A binder that lies across exposed beta strands faces a mixed chemical problem: it must cover hydrophobic side chains while giving nearby charged and polar groups partners to replace the water they lose. The site here, on thiamine biosynthesis protein ThiS from an unclassified Saccharospirillum, is such a surface, made of strands, loops and a little helix. The binder is an antibody Fv.

Target sequence: MALFVNGEVVQLDSGTTLAALMNERYGERDNMAVALNRMVVPRADWARTELNQADRLDVFHAVAGG

Starting design: VH: QVQLQESGPGLVKPSETLSLTCTVSGGSISSSSYTWGWIRQPPGKGLEWIGSIYYDGSTYYNPSLKSRVTISVDTSKNQFSLKMNSMTAADTAVYYCARKPSGGDFDIPPAKPEAFDYWGQGTLVTVSS VL: QSALTQPPSVSGAPGQRVAISCTGSSANTGGKGYFHWYQQLPRTAPKLLIYGDEERPSGVPDRFSGSQSGTSASLVITGLQPEDEADYFCQSVDFSLAALVFGTGTKVTVL

The predicted pose of the binder on its target:
Amino acid sequence: MALFVNGEVVQLDSGTTLAALMNERYGERDNMAVALNRMVVPRADWARTELNQADRLDVFHAVAGG
Amino acid sequence: QVQLQESGPGLVKPSETLSLTCTVSGGSISSSSYTWGWIRQPPGKGLEWIGSIYYDGSTYYNPSLKSRVTISVDTSKNQFSLKMNSMTAADTAVYYCARKPSGGDFDIPPAKPEAFDYWGQGTLVTVSS
Amino acid sequence: QSALTQPPSVSGAPGQRVAISCTGSSANTGGKGYFHWYQQLPRTAPKLLIYGDEERPSGVPDRFSGSQSGTSASLVITGLQPEDEADYFCQSVDFSLAALVFGTGTKVTVL
């Protein structure tokens, strides 16, 4: 399947979770925020969030202390 | 005023590696608001997206070219670069660098269009023995 | 590989209206993609003309307009001017190729 990450098209295996995507592309960074189709997804929910074709992910670098 | 300028050799031998650099001026490449892309156009033909890079080093490649393409960024020089291995005559084209708005800025909503808004002038690369 | 299909050429007299189609498939848009348009004058780089299906960047005259319907898009030029003689490319995403794709291009000739 294919979806958007920050406006860029990315190819993924079917059934990839948000957690798997974030780990593969960004590793273990702690200061990241994600919106799926313009709705923020809390980090606690990433492992159970499935991704679909043409989904839109916006990945942000959150600033510590905020 | 953001400007992009391609530089590199105009002639590459078959099977050799193309290496191009895009220098960004009038703005910073270290921006969460943009990705930086390479697009090529064979003479008299259409445009083909090669790949793009975000300032943190994250890359996005056209799967048809991915096996022989590497895009990199040097934020200290305000530059990004293209390497393409195993060049053939079919790779003869004008190579453009370009800027595209990104959705990676937490403080500003993503720009609705992810379109290439600024382009370099292009550099012709000929693959010939 | 599927490119976005455009007519190879269109023509019109000064002041006339021309329309350029860009025909894709569900793989191009998935119902979630946008179409963008670029103008390319002879021997120059492409210039962004329309983004997000219908939006004009600052400096683009309102005689250029874009629209989208399903998997297809259209660029309309009203009040055709001699300086509009150029190649025009649409651009979108192809979800089956996982790539940004450009249309086949349309040469506009001003008679």

Residues are numbered sequentially along each chain, and the binder's are marked heavy or light. All structures and effects on binding described here are computed, and only experiments could confirm them.

## Mutant 1: light A99L

Q: Light Ala99, in CDR-L3, only grazes target Val9. What happens when A99L puts a larger hydrophobic side chain there?

A: The edit is expected to hurt, so the starting design remains the running best. The mutant cannot be placed reliably on the target, which leaves no contacts to explain the result. Leucine may simply need more room than the loop offers.

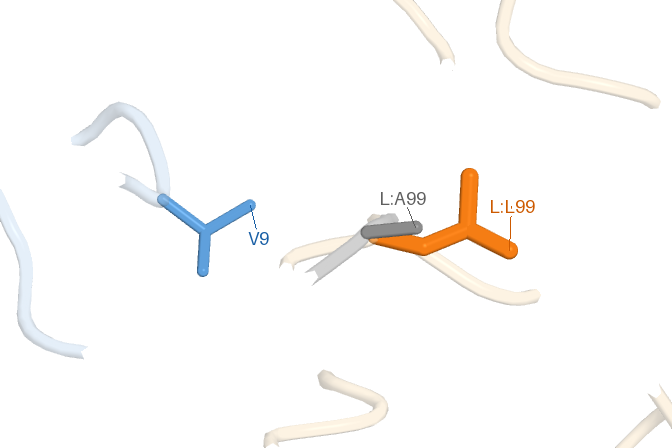
Light A99L is shown near target Val9, with the old side chain in gray, the new one in orange and the target in blue. In every panel, a dashed line is a polar contact in that particular model; the discussion ignores those that don't recur across predictions.

## Mutant 2: heavy Y60K

Q: Heavy Tyr60, in CDR-H2, lies against target Glu8, Val10 and Arg25. How does Y60K, which trades the ring for a flexible cation, fare?

A: Predicted affinity falls sharply, and the edit is dropped. No dependable bound structure emerges. Lysine could in principle pair with target Glu8, but it probably cannot replace a broad ring that spans acidic, hydrophobic and basic neighbors.

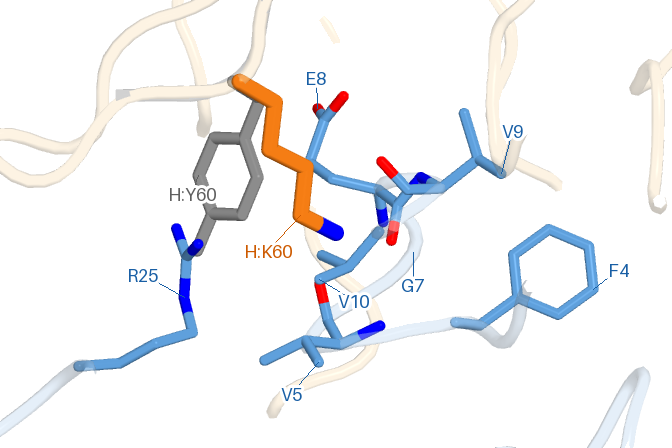
Heavy Y60K is laid onto the earlier design's pose, with target residues including Glu8, Val10 and Arg25.

## Mutant 3: light A98Q

Q: Light Ala98, in CDR-L3, rests on target Gln11. What does A98Q do by offering a longer side chain with an amide?

A: It is predicted to destabilize the complex severely, and the running best is unchanged. The binding geometry becomes uncertain. One possibility is that the close approach to target Gln11 suits a methyl group and leaves little space for glutamine.

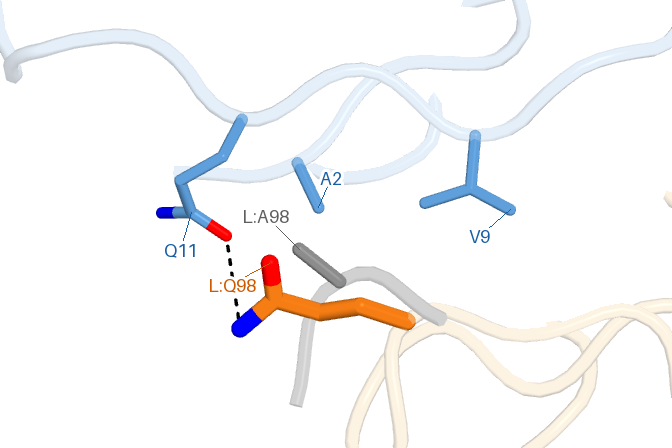
Light A98Q appears with target Ala2, Val9 and Gln11.

## Mutant 4: heavy P113S and light L100W

Q: Heavy Pro113, in CDR-H3, has no lasting target contact, while light Leu100, in CDR-L3, just reaches target Glu8 and Val9. What follows from combining P113S and L100W?

A: Predicted affinity rises greatly, and both edits enter the running best. Light Trp100 settles against target Phe4 and Val9, and heavy Ser113 brushes target Gly7. Elsewhere, heavy Phe106 gains contact with target Asp58, and heavy Pro110 with target Arg56. The indole plausibly covers hydrophobic surface that leucine left open, while removing proline may let CDR-H3 adjust. Because the edits come together, neither can take the credit alone.

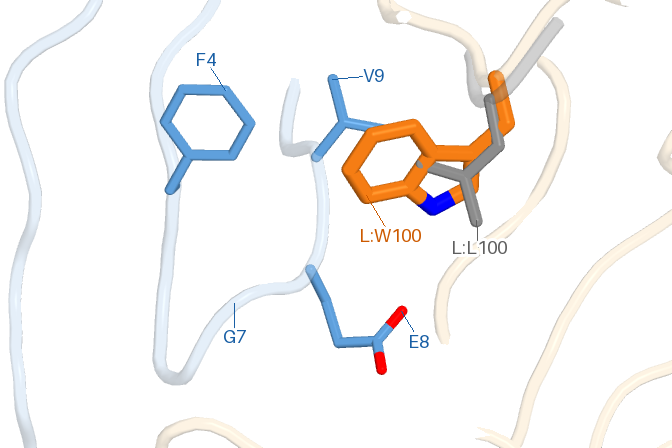
Light L100W is drawn beside target Phe4, Gly7, Glu8 and Val9.

## Mutant 5: heavy K100N

Q: Heavy Lys100, in CDR-H3, forms a salt bridge with target Glu8 and a hydrogen bond to the backbone of target Gly7. What is the effect of K100N, a shorter, neutral replacement?

A: The complex is predicted to be less stable, so lysine stays. Heavy Asn100 hydrogen-bonds to target Glu8, but the salt bridge and backbone bond disappear. Heavy Thr35 also loses its hydrogen bond to that glutamate, although light Trp100 now touches and hydrogen-bonds to it. Neutral donors apparently do not make up for lysine's charge and reach.

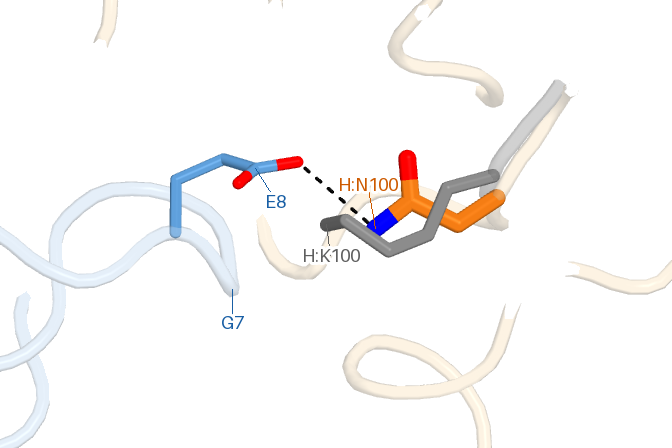
Heavy K100N is shown with target Gly7 and Glu8.

## Mutant 6: heavy G104D and light V93Y

Q: Heavy Gly104, in CDR-H3, skims target Asn6, Val59 and Phe60, and light Val93, in CDR-L3, sits against target Phe4 and Val9. How do G104D and V93Y perform together?

A: The pair is expected to hurt badly and is discarded. The mutant has no trustworthy placement. Tyrosine might crowd a spot that valine already fills, or aspartate might bring an unwelcome charge near hydrophobic groups, but the two effects cannot be separated.

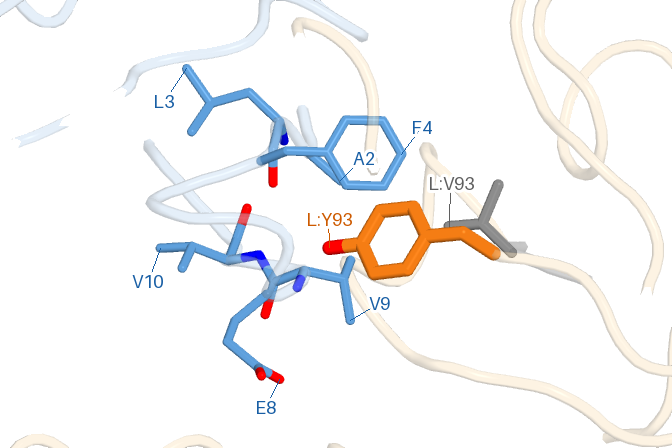
Light V93Y is overlaid on the earlier design's pose, among target residues including Phe4 and Val9.

## Mutant 7: heavy Y60K

Q: In the running best, which now carries heavy Ser113 and light Trp100, heavy Tyr60 still contacts target Glu8, Val10 and Arg25. What does Y60K do in this setting?

A: Once again the predicted loss of affinity is large, and tyrosine is retained. The bound arrangement is again unresolved. The gains elsewhere do not seem to make the ring's packing dispensable.

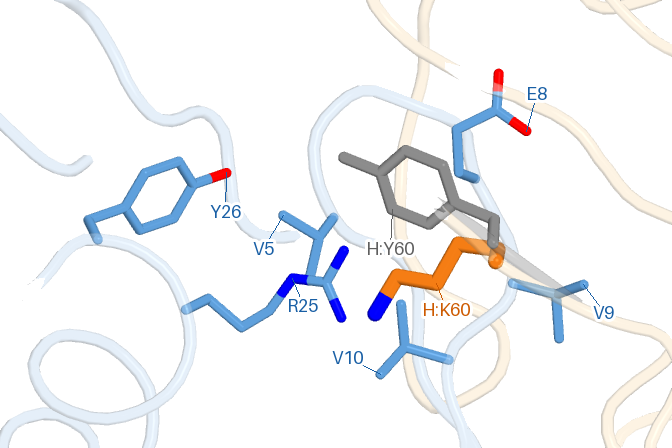
Heavy Y60K is superimposed on the earlier design's pose, near target residues including Glu8, Val10, Arg25 and Tyr26.

## Mutant 8: heavy Y60D

Q: Y60D puts a negative charge where heavy Tyr60 meets target Glu8, Val10 and Arg25. How does the complex respond?

A: Predicted affinity falls, and the running best stands. Heavy Asp60 makes a salt bridge with target Arg25, but it also lies against the like-charged target Glu8 and no longer reaches target Val10. The backbone hydrogen bond between heavy Thr59 and target Arg25 is lost too. Taken with the lysine mutants, this suggests that either charge meets a repelling neighbor here while giving up the ring's packing.

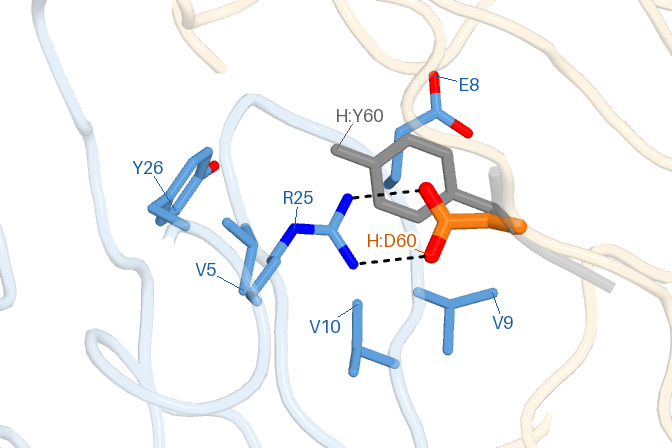
Heavy Y60D is pictured with target Val5, Glu8, Val9, Val10, Arg25 and Tyr26.

## Mutant 9: heavy Y55L and light F95H

Q: Heavy Tyr55, in CDR-H2, makes glancing contact with target His61. Light Phe95, in CDR-L3, nestles among target Ala2, Phe4, Gln53 and Ala54. What comes of Y55L with F95H?

A: Strong destabilization is predicted, and neither edit is kept. New contacts cannot be assigned with confidence. Histidine is smaller and more polar than phenylalanine and may suit this largely nonpolar patch less well, though the heavy-chain edit could also contribute.

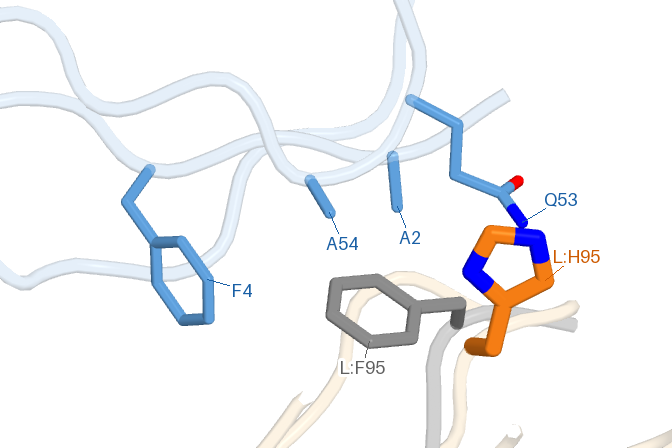
Light F95H is laid onto the earlier design's pose beside target Ala2, Phe4, Gln53 and Ala54.

## Mutant 10: light F95Q and light W100V

Q: Light Phe95 covers target Ala2, Phe4, Gln53 and Ala54, and light Trp100 covers target Phe4 and Val9. What happens when F95Q and W100V replace both rings?

A: Predicted affinity drops steeply, so both aromatics remain. No clear binding mode is found. Shrinking both side chains probably uncovers the surface around target Phe4, although each edit's share is unknown.

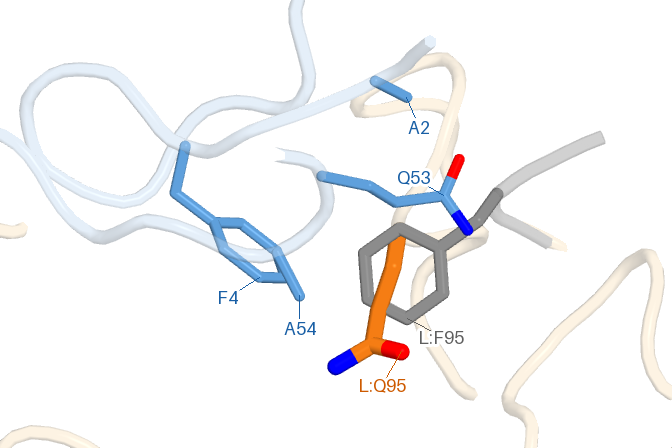
Light F95Q, placed on the earlier design's pose, is shown with target Ala2, Phe4, Gln53 and Ala54.

## Mutant 11: heavy D56K and light F95Y

Q: Heavy Asp56, in CDR-H2, hydrogen-bonds to target His61, while light Phe95 contacts target Ala2, Phe4, Gln53 and Ala54. D56K reverses a charge and F95Y adds a hydroxyl. What is the result?

A: Together they are expected to do substantial harm, and the running best is unaltered. The modelled complex is too uncertain to show why. Lysine cannot accept a hydrogen bond as aspartate can, and the hydroxyl may lack room or a partner. Either edit, or both, could be responsible.

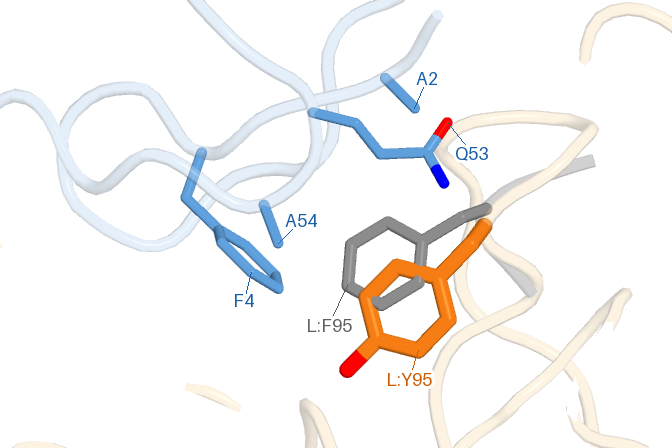
Light F95Y is overlaid on the earlier design's pose next to target Ala2, Phe4, Gln53 and Ala54.

## Mutant 12: heavy T35F

Q: Heavy Thr35, in CDR-H1, touches target Glu8 and hydrogen-bonds to it. What does T35F do by exchanging this small polar side chain for a phenyl ring?

A: The edit is predicted to stabilize the complex and joins the running best. Heavy Phe35 lies against target Asn6 and Glu8. That glutamate gains hydrogen bonds from heavy Ser52 and light Trp100, along with packing from the tryptophan, while heavy Phe106 loses contact with target Asp58. Giving up threonine's hydrogen bond seems affordable because other donors step in as the ring adds coverage.

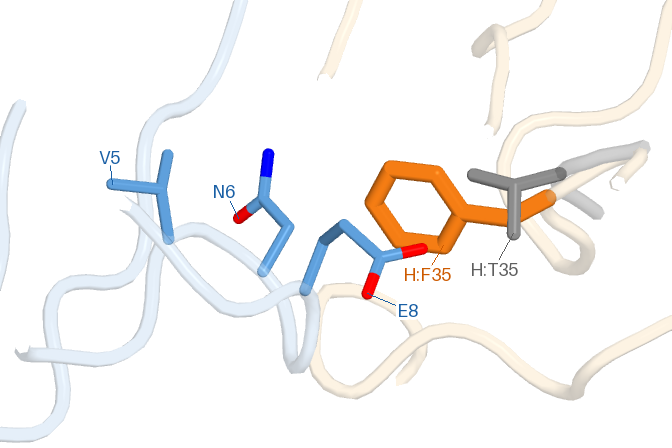
Heavy T35F appears with target Val5, Asn6 and Glu8.

## Mutant 13: heavy G104L

Q: Heavy Gly104 now has only faint contact with target Asn6 and Phe60. How does G104L, which adds a branched hydrophobic side chain to CDR-H3, turn out?

A: It is expected to help, and this mutant becomes the running best. Heavy Leu104 fits against target Asn6, Asp58 and Phe60, probably filling space that glycine left empty. The nearby target Asp58 also offers a possible reason against the earlier G104D, though that edit is never tested alone.

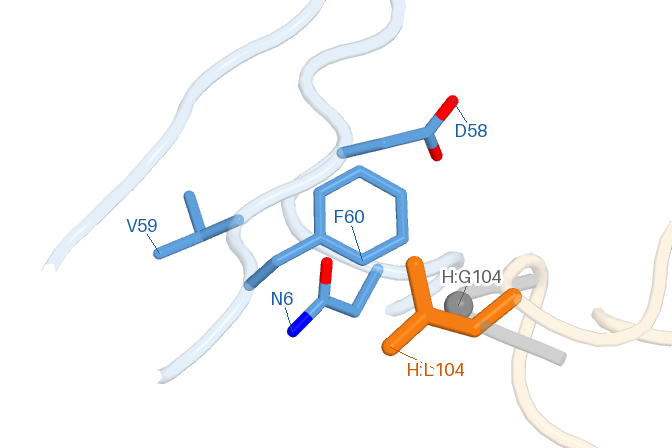
Heavy G104L is drawn with target Asn6, Asp58, Val59 and Phe60.

## Mutant 14: heavy S52E and heavy Y60I

Q: In CDR-H2, heavy Ser52 touches and hydrogen-bonds to target Glu8, and heavy Tyr60 spans target Glu8, Val10 and Arg25. What do S52E and Y60I do jointly?

A: A large fall in affinity is predicted, and both edits are left behind. There is no reliable structure to inspect. Glutamate would replace a donor to target Glu8 with a like charge, and isoleucine lacks a flat ring, so either change may be at fault.

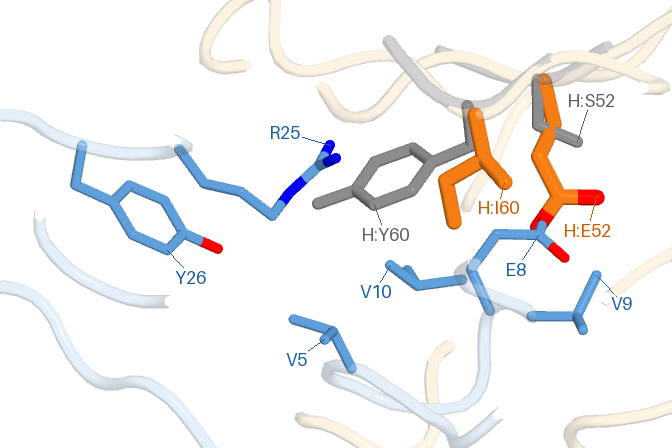
Heavy Y60I and S52E are laid onto the earlier design's pose, with target residues including Glu8, Val10 and Arg25.

## Mutant 15: heavy Y60F and heavy P110A

Q: Heavy Tyr60 rests on target Glu8, Val10 and Arg25, while heavy Pro110, in CDR-H3, now only grazes target Arg38 and Arg56. What is the effect of Y60F with P110A?

A: Predicted affinity is essentially unchanged, so the edits are not carried forward. Heavy Phe60 keeps tyrosine's contacts and also reaches target Val5, and heavy Ala110 makes no persistent contact. The ring seems to matter more than its hydroxyl, although opposing effects of the two edits could be cancelling.

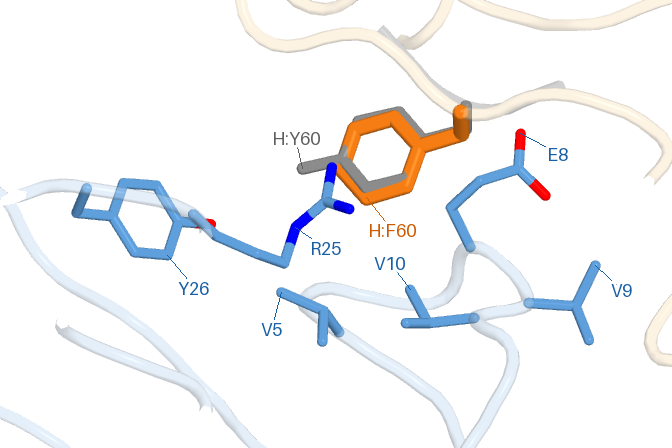
Heavy Y60F is shown among target Val5, Glu8, Val9, Val10, Arg25 and Tyr26.

## The final design and what the target favors

The overall best is mutant 13, which carries heavy T35F, G104L and P113S with light L100W. Its predicted affinity is far higher than that of the starting design, and its interface is modelled with confidence.

Final design: VH: QVQLQESGPGLVKPSETLSLTCTVSGGSISSSSYFWGWIRQPPGKGLEWIGSIYYDGSTYYNPSLKSRVTISVDTSKNQFSLKMNSMTAADTAVYYCARKPSGLDFDIPPAKSEAFDYWGQGTLVTVSS VL: QSALTQPPSVSGAPGQRVAISCTGSSANTGGKGYFHWYQQLPRTAPKLLIYGDEERPSGVPDRFSGSQSGTSASLVITGLQPEDEADYFCQSVDFSLAAWVFGTGTKVTVL

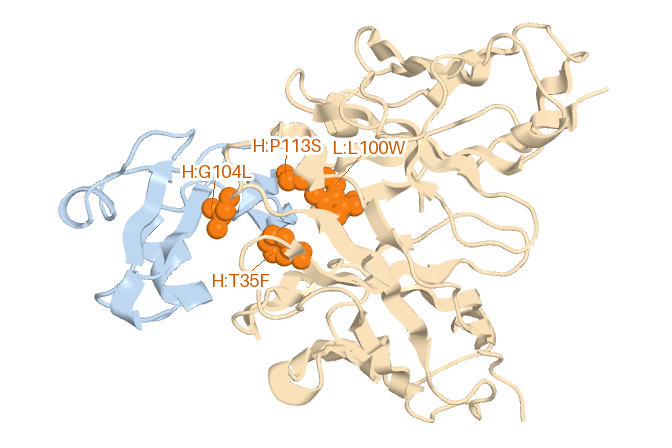
The whole final complex is shown with the target in pale blue, the binder in pale orange and the side chains that differ from the start as orange spheres.

The predictions favor surrounding target Glu8 with a positive charge, hydrogen-bond donors and rings. Heavy Lys100 supplies the charge, heavy Ser52 and light Trp100 the donors, and heavy Phe35 and Tyr60 the aromatic packing. Phenylalanine also appears acceptable at heavy position 60.

They also favor hydrophobic cover for the patch around target Phe4 and Val9, provided by compact light Val93 and aromatic light Phe95 and Trp100, although the evidence for these comes from paired edits. Near target Phe60, leucine is preferred to glycine at heavy position 104. Polar links from heavy Asp56 to target His61 and from heavy Glu114 to target Arg56 round out the modelled interface, but their individual worth is untested.

The predictions argue against a charge of either sign at heavy position 60, a short neutral replacement for heavy Lys100, and bulkier side chains in place of light Ala98 and Ala99. More tentatively, they discourage acids at heavy positions 52 and 104, where the target already presents negative charge.